The target is an Lrp/AsnC family transcriptional regulator from Alphaproteobacteria.

Target sequence: MPDPACPGAVERNFVQLDKRDLKILHELQADNTITYRELANRVALSPSACVARVKQLEDQGYILGYHAAIAIERVRPTFVMVAEVSMASHVPDDLAQFDALLISMPEVIEVLRVNGPFDYIVKFLLSDVREWQGFAHRLLAPQNRVEKMVSHVVMQELKPFRGYPIPQR

Starting antibody Fv, with each chain numbered sequentially: VH: EVQLVQSGAEVKKPGASVKVSCKASGYTSNLLRMHWVRQAPGQGLEWIGGIITTIGSTIYRRKFQGRVTMTADTSTSTVYMELSSLRSEDTAVYYCARRSLTFLAYWGQGTLVTVSS VL: DVQVTQSPSSLSASVGDRVTITCRSSQSLQNSKGYNALSWYLHKPGKAPQLLIYEASLRASGVPDRFSGSGSGTDFTLTISSLQPEDFATYYCMQIFTPRLTFGQGTKVEIK

All structures and outcomes here are computed predictions, and no binding has been measured.

## Light E55S

What happens when light Glu55, in CDR-L2, shrinks to serine? The mutant scores far below the starting design, which is the template until a mutant improves on it. Glu55 lies against target Thr35 and Tyr36 and hydrogen-bonds to the backbone of target Tyr36 and Arg37. Serine is probably too short to reach that backbone, and the model finds no reliable placement for the antibody.

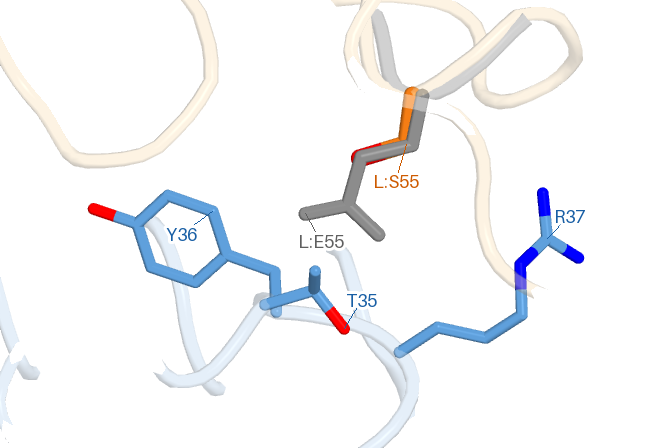
Light E55S laid onto the template's pose, with the old side chain gray, the new one orange, and target Thr35, Tyr36 and Arg37 blue. Throughout, dashed lines are the polar contacts of just the one model drawn; a bond that most other predictions lack is treated as absent in the text.

## Light E55Q

Does light E55Q, which keeps the length but removes the charge, fare differently? Predicted affinity is again far lower, and the pose is uncertain. Glutamine replaces one acceptor oxygen with a donor group. Taken with serine, this suggests that the target backbone favors the carboxylate itself.

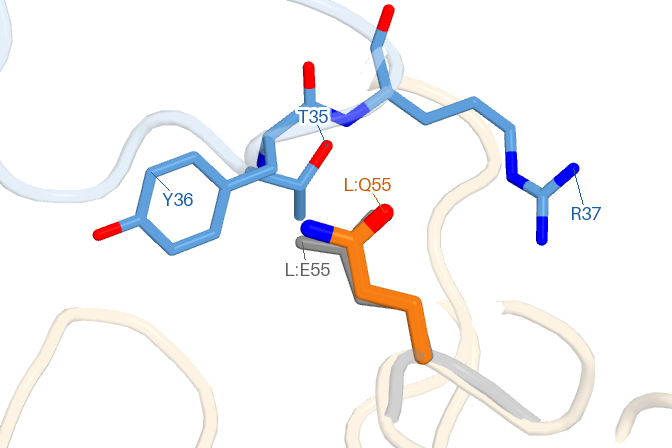
Light E55Q laid onto the template's pose, beside target Thr35, Tyr36 and Arg37.

## Light Y35M

Can methionine stand in for light Tyr35 in CDR-L1? The edit brings a large predicted loss. The tyrosine rests on target Thr35, Arg37 and Glu38 and hydrogen-bonds to target Asn41. The mutant has no dependable pose, plausibly because methionine offers neither a flat ring nor a hydroxyl.

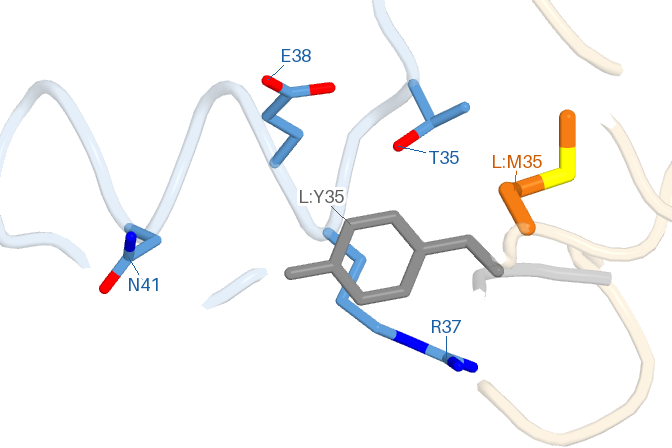
Light Y35M with target Thr35, Arg37, Glu38 and Asn41.

## Heavy L101Y

How does tyrosine do in place of heavy Leu101 in CDR-H3? By the model, this mutant is far less likely to bind. Leucine nestles among target Leu28, Tyr36 and Tyr66. A longer, rigid side chain with a polar tip may not fit that hydrophobic patch, though the mutant's placement is too uncertain to tell.

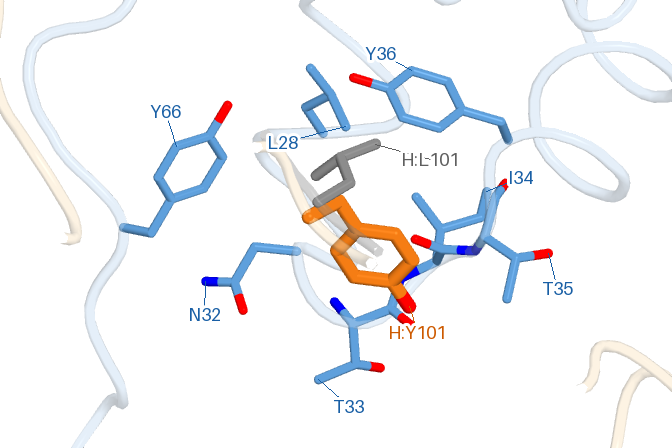
Heavy L101Y laid onto the template's pose, among target residues including Leu28, Tyr36 and Tyr66.

## Light N31I

What if light Asn31, in CDR-L1, becomes isoleucine? Predicted affinity is lower. Asn31 only grazes target Thr35, yet the mutant has no settled pose. So light a contact does not explain the loss; perhaps asparagine helps shape the loop.

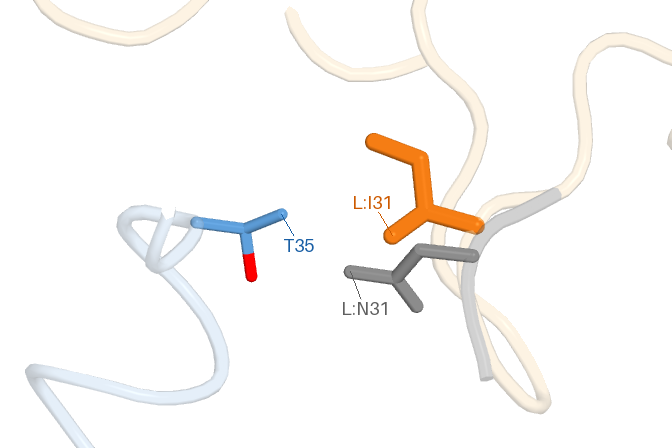
Light N31I next to target Thr35.

## Light T98S

Does trimming light Thr98 to serine in CDR-L3 matter? The mutant scores level with the template, and the edit is not kept. Neither residue makes lasting contact with the target, so the methyl group appears dispensable.

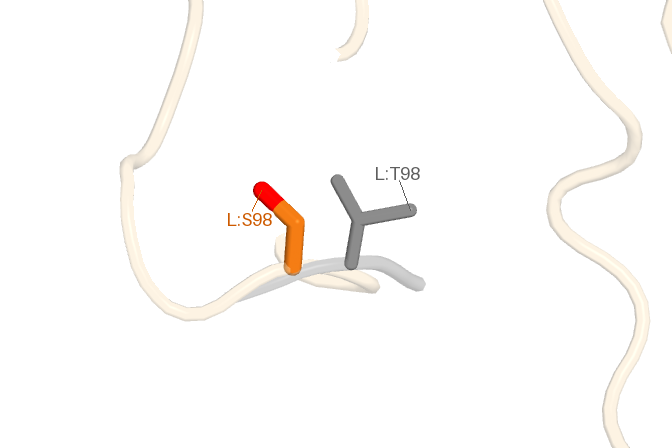
Light T98S, with no target residue near enough to draw.

## Heavy I52D

What does aspartate do in place of heavy Ile52 in CDR-H2? It gives a predicted gain, and this mutant becomes the template. Both side chains merely brush target Tyr66 and His67, but nearby heavy Thr54 moves its hydrogen bond from target His67 to the backbone of target Leu64. A small, charged residue may suit these polar ring edges better than a hydrocarbon.

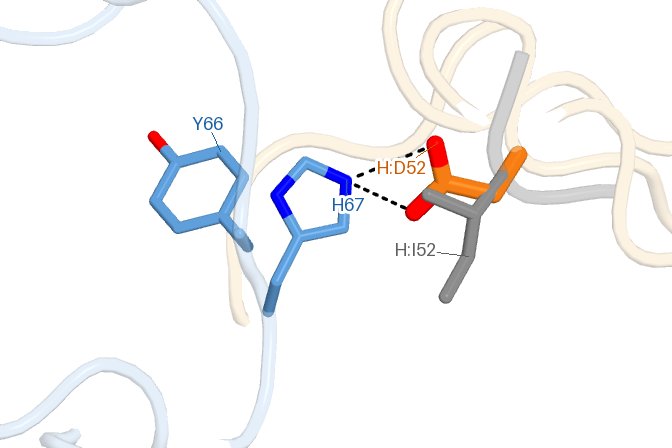
Heavy I52D beside target Tyr66 and His67.

## Heavy T28V

Is valine interchangeable with heavy Thr28 in CDR-H1? Predicted affinity is about the same, and the template keeps threonine. These similarly shaped residues both just skim target Asp59, so the hydroxyl seems to add little in this template. The salt bridge from light Lys33 to target Glu38 also disappears, at no evident cost.

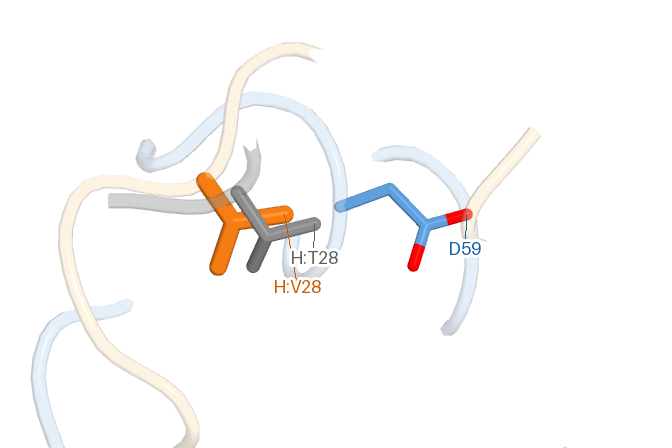
Heavy T28V near target Asp59.

## Light K33I

What follows when light Lys33, in CDR-L1, turns into isoleucine? The mutant scores below the template. Lysine forms a salt bridge with target Glu38, although it also sits near the positive target Arg42. Isoleucine still touches Glu38 but cannot pair with its charge. Since the bridge vanishes harmlessly in heavy T28V, the cost may partly come from putting a hydrophobic group on a charged surface.

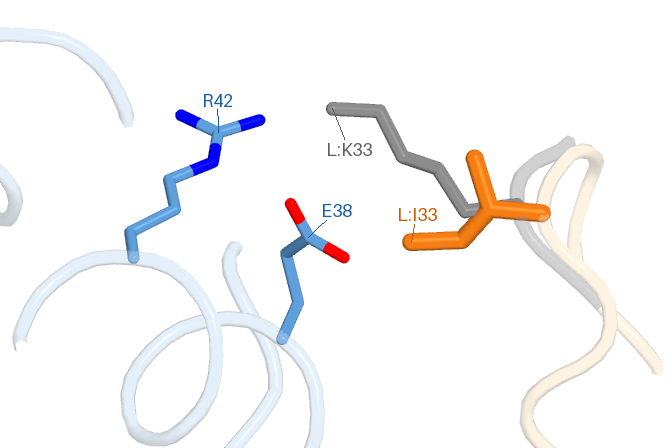
Light K33I with target Glu38 and Arg42.

## Heavy T54S

How does CDR-H2 respond to serine at heavy Thr54? There is no clear predicted change, so threonine stays. It hydrogen-bonds to the backbone of target Leu64 and leans on target His67, while serine only grazes that stretch. Heavy Thr28 gains a bond to the backbone of target Asp59, which may compensate.

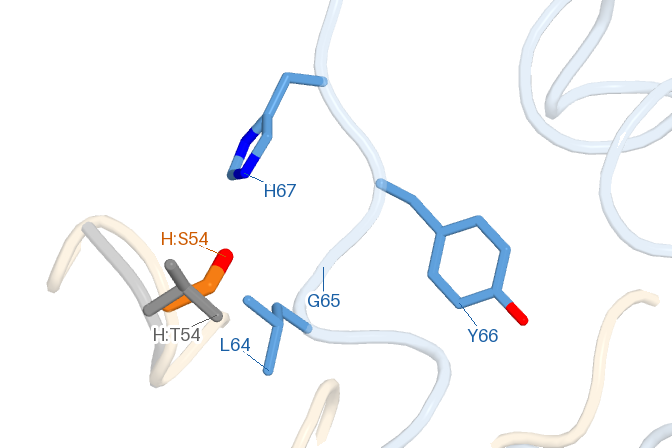
Heavy T54S alongside target Leu64, Gly65, Tyr66 and His67.

## Light Y54A

What comes of cutting light Tyr54, a framework residue, down to alanine? The predicted loss is large. The ring presses against target Tyr36 and Val51, and without it the model cannot place the antibody reliably. Alanine presumably leaves a gap, showing how a framework position can matter as much as a loop.

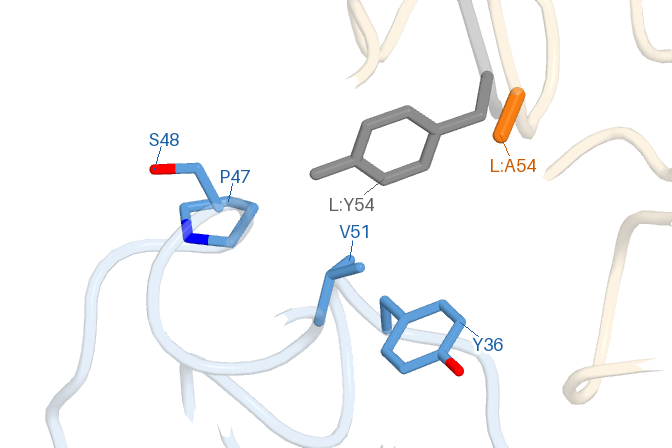
Light Y54A with target Tyr36, Pro47, Ser48 and Val51.

## Heavy D52L

How does leucine compare with aspartate at heavy position 52? The model finds this mutant less likely to bind. Leucine keeps only a faint contact with target Tyr66, and heavy Thr54 returns its hydrogen bond from target Leu64 to His67. With leucine and isoleucine both below aspartate, polarity or charge seems to count here.

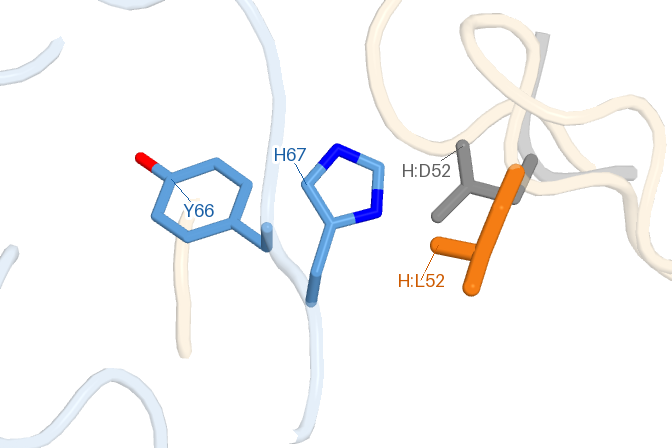
Heavy D52L beside target Tyr66 and His67.

## Light A37L

What happens when light Ala37, in CDR-L1, grows into leucine? Predicted affinity is higher, and the edit joins heavy I52D in the template. Alanine has no consistent contact with the target, whereas leucine just reaches target Thr35. It may fill spare space or steady the loop, as that faint contact explains little alone.

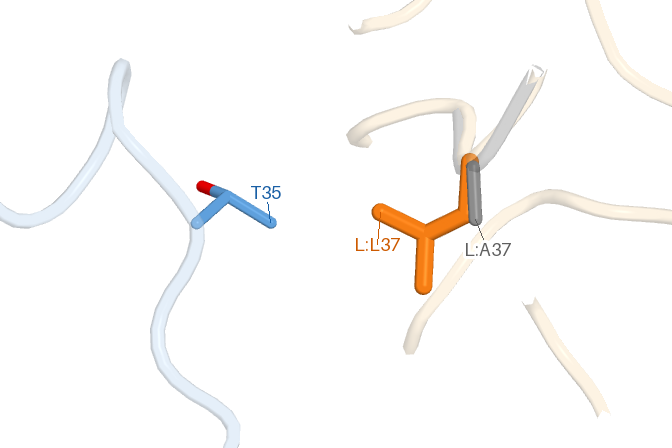
Light A37L next to target Thr35.

## Heavy S100G

What if heavy Ser100, in CDR-H3, gives way to glycine? The mutant scores above the template and replaces it. Serine hydrogen-bonds to target Tyr36 and Glu58, while glycine scarcely meets Tyr36, and heavy Tyr106 also lets go of target Asp59. However, the backbone of heavy Leu101 gains a hydrogen bond to target Tyr36. Glycine's small size and flexibility may let the loop settle more favorably.

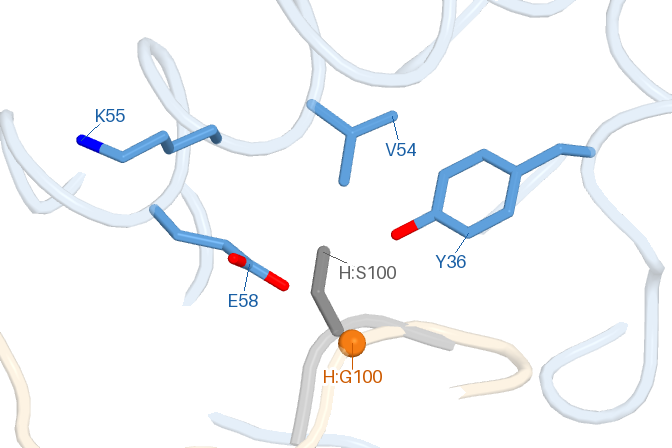
Heavy S100G with target Tyr36, Val54, Lys55 and Glu58.

## What this target wants

The best design combines heavy I52D, light A37L and heavy S100G, and its predicted affinity is far higher than the starting design's.

Its sequence: VH: EVQLVQSGAEVKKPGASVKVSCKASGYTSNLLRMHWVRQAPGQGLEWIGGIDTTIGSTIYRRKFQGRVTMTADTSTSTVYMELSSLRSEDTAVYYCARRGLTFLAYWGQGTLVTVSS VL: DVQVTQSPSSLSASVGDRVTITCRSSQSLQNSKGYNLLSWYLHKPGKAPQLLIYEASLRASGVPDRFSGSGSGTDFTLTISSLQPEDFATYYCMQIFTPRLTFGQGTKVEIK

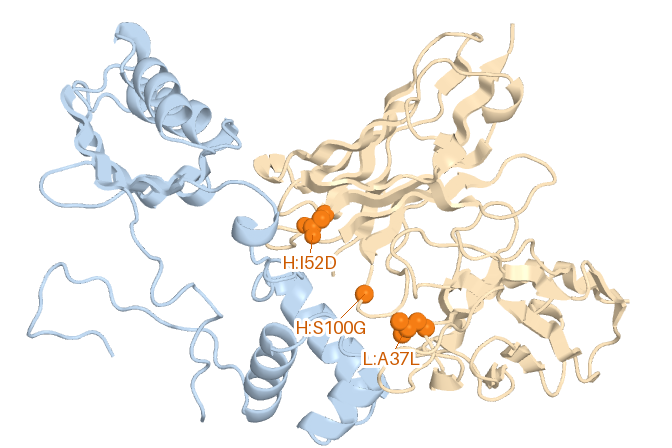
The whole final complex, with the target pale blue, the binder pale orange and the side chains that differ from the start as orange spheres.

The predictions favor a close fit around target Thr35 through Glu38. Four binder positions appear to carry it: a carboxylate at light 55 for the target backbone, tyrosine rings at light 35 and 54, and leucine at heavy 101 for the hydrophobic patch.

Around that core, they favor aspartate at heavy 52, which hydrogen-bonds to target His67 in the final model, along with glycine at heavy 100 and leucine at light 37. Heavy 28, heavy 54 and light 98 tolerate the conservative edits tried.

They argue against neutralizing light Glu55, removing either light-chain ring or enlarging heavy Leu101 to tyrosine, and against branched hydrophobic side chains at light 31, light 33 and heavy 52.